# Mutating a nanobody against an Ogataea Alba-like protein

Target, a DNA/RNA-binding protein Alba-like domain-containing protein from Ogataea (possibly a single domain): MDEAVLKHLQRVPNLEQVVVRKNDGIKEKLDVLLSKCEQTPANIVLMAENEGIQKLLTIVEIMKRKHPTHQQFNKLTYREKSREASGPQDELRLQKPIKMPILYIYLHIGTDDSKTIDMDELKSQLADADWSCQSSSN

Starting nanobody, 118 residues, numbered sequentially rather than by an antibody scheme: QVQLVESGGGLVQAGGSLRLSCAASRSIAGFFFMGWYRQAPGKQRELVADISRKGYTIYADSVKGRFTIARDNAKNTAYLQMNSLKPEDTAVYYCNALSLDGGPLELWGQGTQVTVSS

Predicted structure:
Amino acid sequence: MDEAVLKHLQRVPNLEQVVVRKNDGIKEKLDVLLSKCEQTPANIVLMAENEGIQKLLTIVEIMKRKHPTHQQFNKLTYREKSREASGPQDELRLQKPIKMPILYIYLHIGTDDSKTIDMDELKSQLADADWSCQSSSN
Amino acid sequence: QVQLVESGGGLVQAGGSLRLSCAASRSIAGFFFMGWYRQAPGKQRELVADISRKGYTIYADSVKGRFTIARDNAKNTAYLQMNSLKPEDTAVYYCNALSLDGGPLELWGQGTQVTVSS
């Protein structure tokens, strides 16, 4: 994971970091993640690139459905892929680099009765770093 | 093919009690969660209670203190004891299981109606 992105979460205690790849087993990932959530509050940052993003979203939706008390923060970033060489027009009409999307999701699951995190301060810091807070329900 | 069979629904007066059962057609030891969701007319299906294979329980805030979920792996059955029932508990209750072993990821029962009259 990008260290600059992880720096935004450096004050979060016991942060579990999970990379989701397109070929990963959903059941294996859920077994680990749901087991982590049996010790609340649970703090998890998940990351997926490009084709893995769909699987990441599926995993997160299942986790949220099983844990109604949660907060979700999203950060979409990009990295550049190599451009394919094109025909004789390359010198005159260079195409922009292909941007590969990278999605980060931070989940805070459960209630923090020990108040180990100032969630209002964290929300403000994440908003300043272009994370979006996703509403679950009113 | 695994099936979940719900029972125990019905009509009850406010303040009364019901006990829901959900029996699985095979061992539930490998189910990470067994539990119930409910859906009232015009509302989205919502989690009521879940219990993990290790006994960790999750309850909706609206049912905490009134409902108790239990899991009996020897009988391949989960139970939802519903006490102090209110008219707002009226819904179709669906048994749900999250299976992380073989077969489908999620299993749903057909639903049982719970109606709480004033």

The site was largely helical, spanning target Ile26 to Glu38 and Thr58 to Lys66, plus His67 in a loop. It combined hydrophobic residues (Ile26, Leu30, Leu34, Ile62) with basic (Lys27, Arg65, Lys66) and acidic ones (Asp31, Glu38). All structures and binding effects here were computed, and none was tested experimentally. Each trial was compared with the parent sequence, the best design up to that point.

## Trial 1: G102Y

With G102Y in CDR3, predicted association with the target deteriorated sharply. Binder Gly102 had only grazed target Lys27, and the variant could not be placed reliably. The loop may have needed glycine's flexibility or small size.

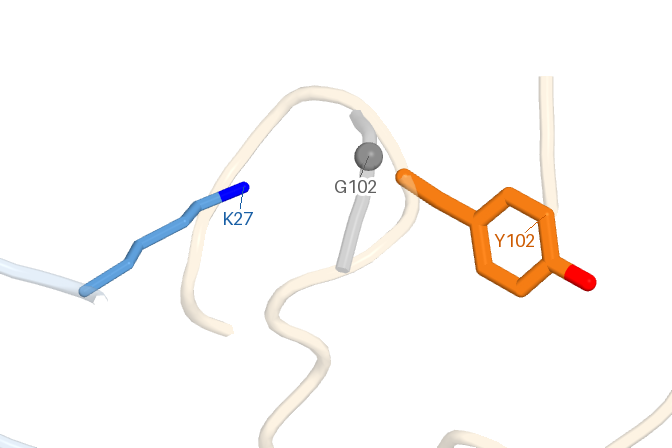
G102Y near target Lys27, overlaid on the parent's pose, with the old side chain gray, the new one orange and target residues blue. In every panel, a dashed line is a polar contact in that particular model; the text counts only contacts that most of the models share.

## Trial 2: Y56R

Making Y56R in CDR2 lowered predicted binding. Binder Tyr56 had rested against target Glu38. Arginine kept that contact and added hydrogen bonds to the backbone of Cys37 and Glu38, but these apparently did not compensate for losing a flat, rigid ring.

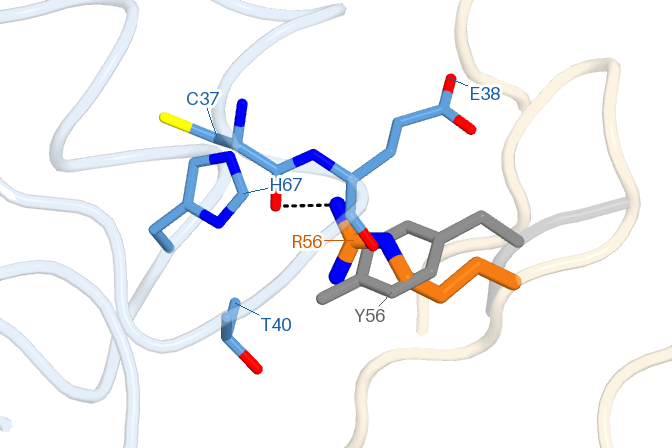
Y56R with target Cys37, Glu38, Thr40 and His67.

## Trial 3: S52Y

The binder with S52Y in CDR2 was a far weaker predicted hit than the parent sequence. Binder Ser52 had hydrogen-bonded to target Glu38, whereas the tyrosine variant found no dependable binding mode. The ring was probably too bulky here.

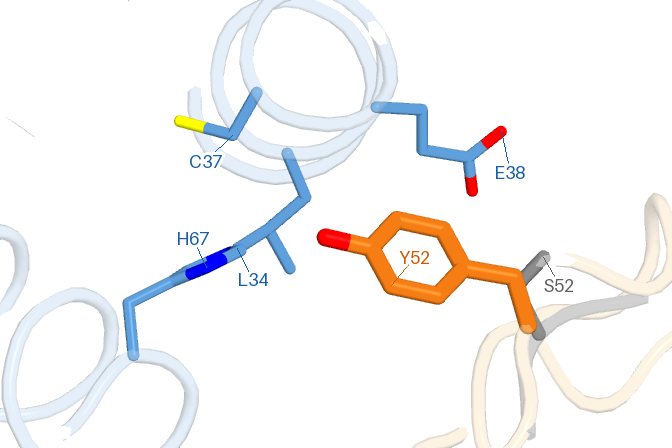
S52Y overlaid on the parent's pose, with target Leu34, Cys37, Glu38 and His67.

## Trial 4: R53D

After R53D in CDR2, predicted affinity was higher, and the mutation was carried forward. Binder Arg53 had formed a salt bridge with target Asp31. Aspartate paired with Lys27 instead, despite lying near the like-charged Asp31.

The pose also shifted. Binder Phe32 left target Ser35 for Lys27 and Leu30, while framework Leu47 reached Lys66 and framework Tyr37 lost its packing against Arg65 and its hydrogen bond to Lys66. The gain may have owed as much to this reseating as to the new charge pair.

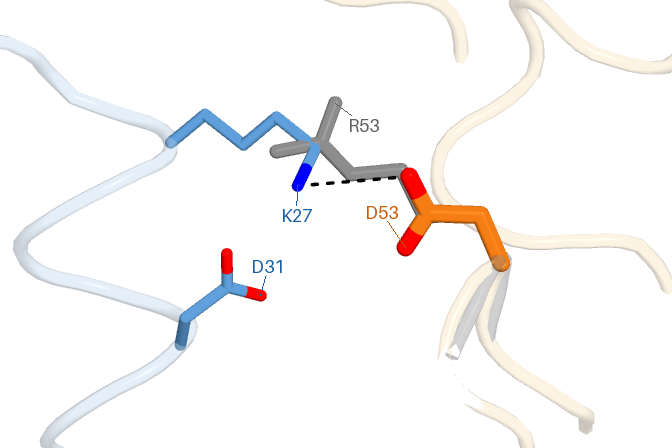
R53D with target Lys27 and Asp31, the old binder overlaid on the new pose.

## Trial 5: K54W

For the K54W variant, in CDR2, the interface was predicted to bind far worse. Binder Lys54 had formed a salt bridge with target Asp31, although it sat near the positive Lys27. Tryptophan removed that charge pair, and in this parent sequence no reliable complex emerged.

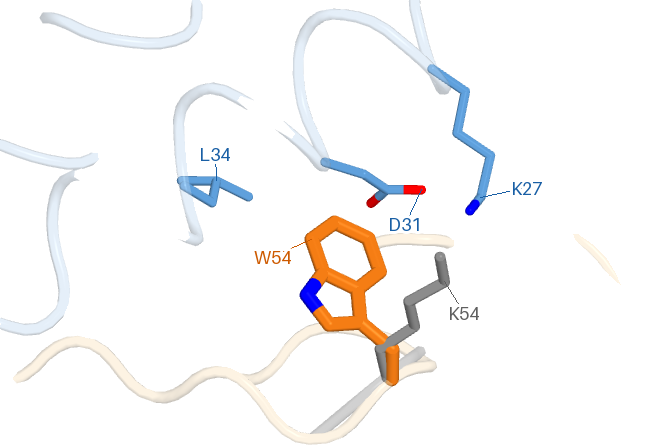
K54W overlaid on the parent's pose, with target Lys27, Asp31 and Leu34.

## Trial 6: Y56N

Under Y56N, modelled binding was much worse. Binder Tyr56 had by now lain against both target Leu34 and Glu38, and with asparagine the pose became uncertain. Together with the arginine result, this suggested that the patch preferred a broad aromatic surface.

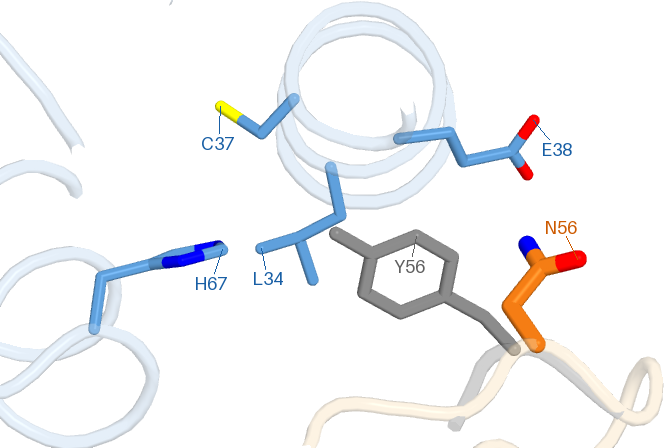
Y56N with target Leu34, Cys37, Glu38 and His67.

## Trial 7: F32Y and Y56R

With F32Y in CDR1 and Y56R together, predicted association deteriorated. Binder Tyr32 kept phenylalanine's contacts with target Lys27 and Leu30, lost Leu34, and hydrogen-bonded to the side chain and backbone of Asp31. Binder Arg56 formed a salt bridge with Glu38 and touched Ser35, but also gave up Leu34. Uncovering that leucine may have outweighed the polar gains. Y56R had already hurt in an earlier parent, making it the likelier cause.

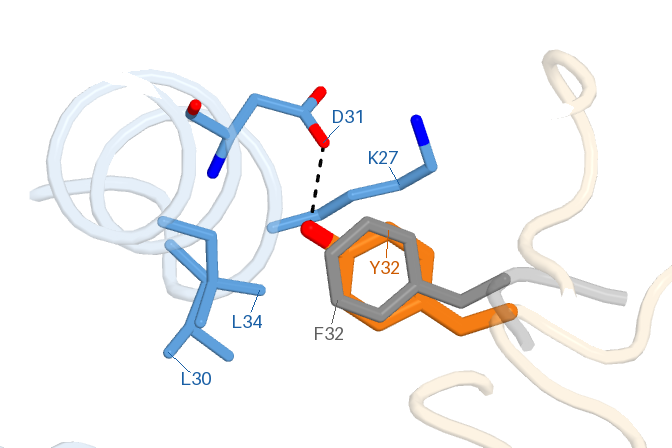
F32Y with target Lys27, Leu30, Asp31 and Leu34.

## Trial 8: D50E

Making D50E in CDR2 sent predicted binding down steeply. Binder Asp50 had sat against target Lys66 in a salt bridge. Glutamate kept the charge, yet the model could not settle on a pose, suggesting little room for an extra methylene.

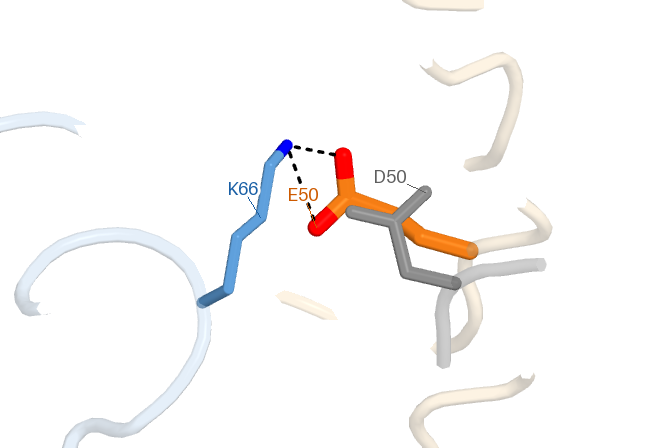
D50E with target Lys66.

## Trial 9: P104M

The binder with P104M in CDR3 was a comparable predicted hit, so the parent sequence stayed. Binder Pro104 had brushed target Thr58, while methionine reached Ile62. That hydrophobic contact brought no clear benefit, perhaps because the loop lost proline's rigidity.

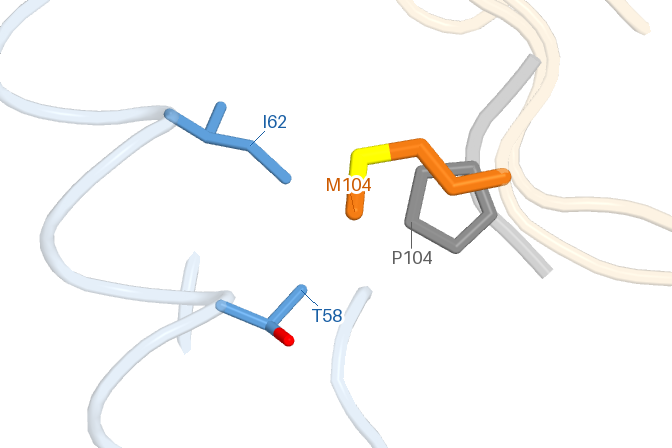
P104M with target Thr58 and Ile62.

## Trial 10: F32Y and S52N

After F32Y and S52N, computed affinity was higher, and both were carried forward. Binder Tyr32 again added hydrogen bonds to target Asp31, this time retaining Leu34 along with Lys27 and Leu30. Binder Ser52 had had no persistent contact since the pose shifted, and Asn52 only skimmed Asp31 and Leu34. Binder Pro104 also gained contact with target Ile26. The tyrosine hydroxyl offered a plausible explanation, but neither mutation was tried alone.

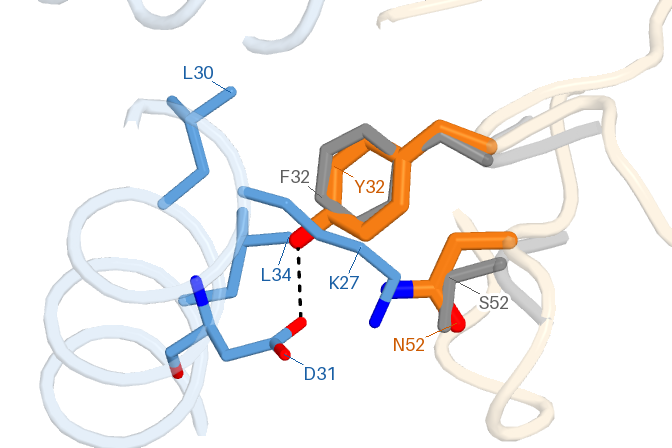
F32Y and S52N with target Lys27, Leu30, Asp31 and Leu34.

## Trial 11: D53G and L100F

For the variant with D53G and L100F, the latter in CDR3, the interface was predicted to bind worse. Glycine gave up binder Asp53's salt bridge to target Lys27. Binder Phe100 kept leucine's contacts with Ile26, Lys27 and Leu30 and added Ile62, but binder Leu98 lost Ile62 and Pro104 lost Ile26. Either the missing charge pair or the rearranged CDR3 packing could have been responsible.

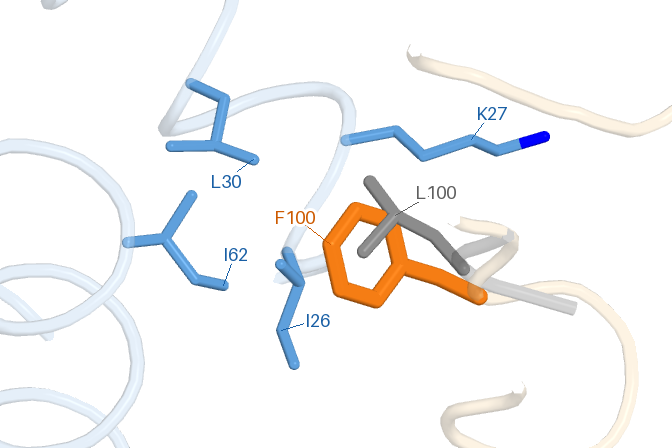
L100F with target Ile26, Lys27, Leu30 and Ile62.

## Trial 12: K54Y and L100W

Under K54Y and L100W, predicted binding was far worse. Binder Tyr54 still touched target Asp31 but lacked lysine's salt bridge. Binder Trp100 retained only Lys27, losing leucine's contacts with Ile26 and Leu30. The indole may have been too large for that patch, although the two effects could not be separated.

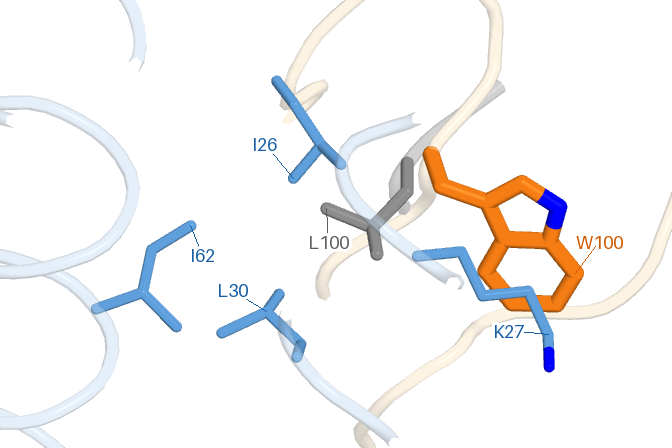
L100W with target Ile26, Lys27, Leu30 and Ile62.

## Trial 13: I58T

With I58T in CDR2, modelled association deteriorated greatly. Binder Ile58 had leaned on target Lys66, and the threonine variant had no well-defined pose. A smaller, more polar side chain probably gave poorer cover to the lysine's hydrocarbon stem.

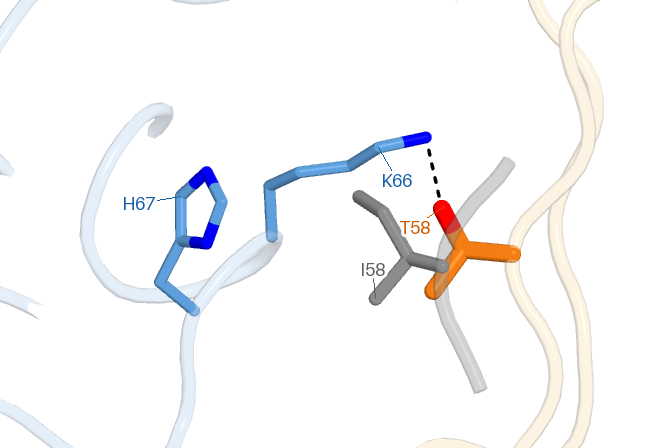
I58T with target Lys66 and His67.

## Trial 14: K54W

Making K54W in the current parent sequence raised predicted binding, and the mutation was carried forward. Binder Trp54 exchanged lysine's salt bridge for a hydrogen bond to target Asp31, removed the like-charge approach to Lys27, and spread across Leu34, Ser35 and Glu38. Binder Tyr56 gained target His67, while binder Leu47 lost Pro68.

The same mutation had fared badly in trial 5, before F32Y and S52N. Perhaps Tyr32's hold on Asp31 had made the lysine dispensable, though the contacts did not establish this.

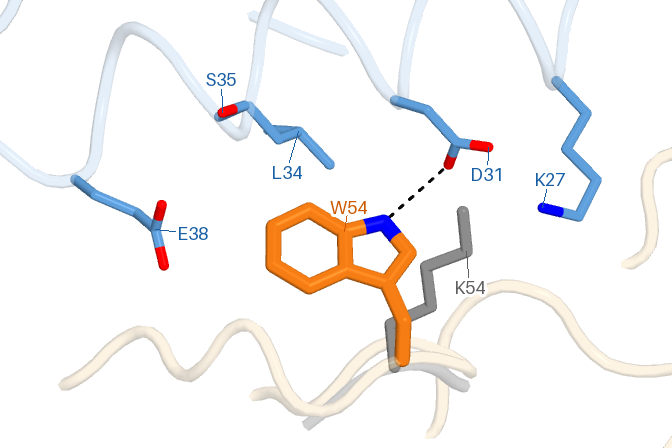
K54W with target Lys27, Asp31, Leu34, Ser35 and Glu38.

## Trial 15: L100G

The binder with L100G was a much weaker predicted hit. Binder Leu100 had covered target Ile26, Lys27 and Leu30, whereas glycine scarcely reached Ile26. Binder Pro104 also lost Ile26 and Ile62, and Trp54 lost Ser35. A new hydrogen bond from binder Asp101 to the Ile26 backbone apparently could not replace the hydrophobic packing.

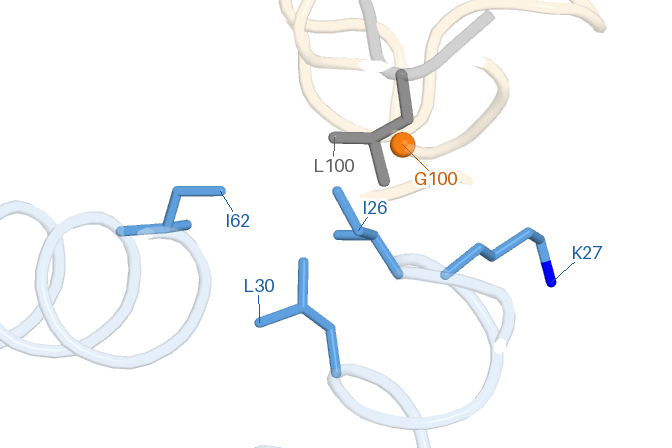
L100G with target Ile26, Lys27, Leu30 and Ile62.

## Trial 16: Y32K and L100R

After Y32K and L100R, predicted affinity was far lower, and no trustworthy pose was found. Both original binder residues had contacted target Lys27 and Leu30. Their replacements would have put positive charge near that lysine and a hydrophobic patch, and removed Tyr32's hydrogen bonds to Asp31. Either mutation might have caused the drop.

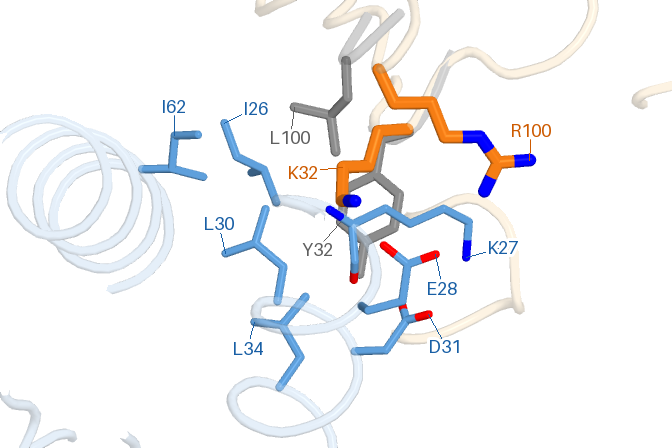
Y32K and L100R overlaid on the parent's pose, with target Ile26, Lys27, Glu28, Leu30, Asp31, Leu34 and Ile62.

## The final design and the target's preferences

The best design came from trial 14 and carried F32Y, S52N, R53D and K54W. It was predicted to bind far better than the starting nanobody, with a confidently modelled interface.

Final sequence: QVQLVESGGGLVQAGGSLRLSCAASRSIAGFYFMGWYRQAPGKQRELVADINDWGYTIYADSVKGRFTIARDNAKNTAYLQMNSLKPEDTAVYYCNALSLDGGPLELWGQGTQVTVSS

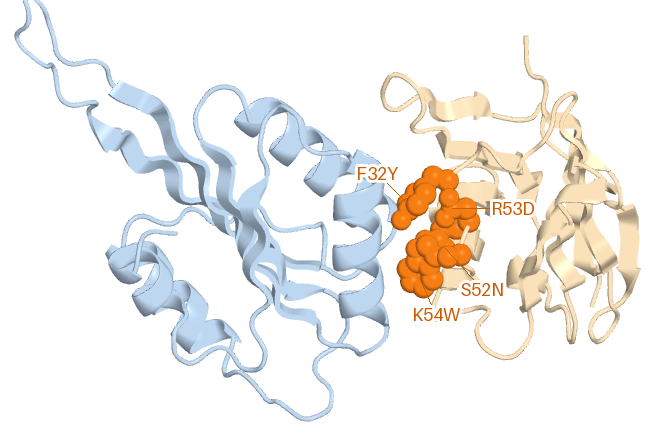
The final complex, with the target pale blue, the binder pale orange and the side chains that differ from the start as orange spheres.

The predictions favored aromatic cover around target Leu34, supplied by binder Tyr32, Phe33, Trp54 and Tyr56. Tyr32 and Trp54 also hydrogen-bonded to target Asp31, but tryptophan helped only once Tyr32 and Asn52 were present. Target Ile26, Leu30 and Ile62 suited moderately sized hydrophobic side chains, provided collectively by binder Leu98, Leu100 and Pro104.

The favored design met the target's basic residues with acids: binder Asp53 at Lys27, Glu106 at Arg65 (never varied), and the short Asp50 at Lys66, with hydrophobic Ile58 alongside.

The predictions argued against tyrosine at binder positions 52 and 102, lengthening Asp50, making Ile58 smaller and polar, trading Tyr56 for arginine or asparagine, and removing Leu100's side chain. Larger or charged residues at position 100 also fared poorly, though only in paired mutations. New polar contacts alone did not ensure better predicted binding, particularly when hydrophobic cover was lost.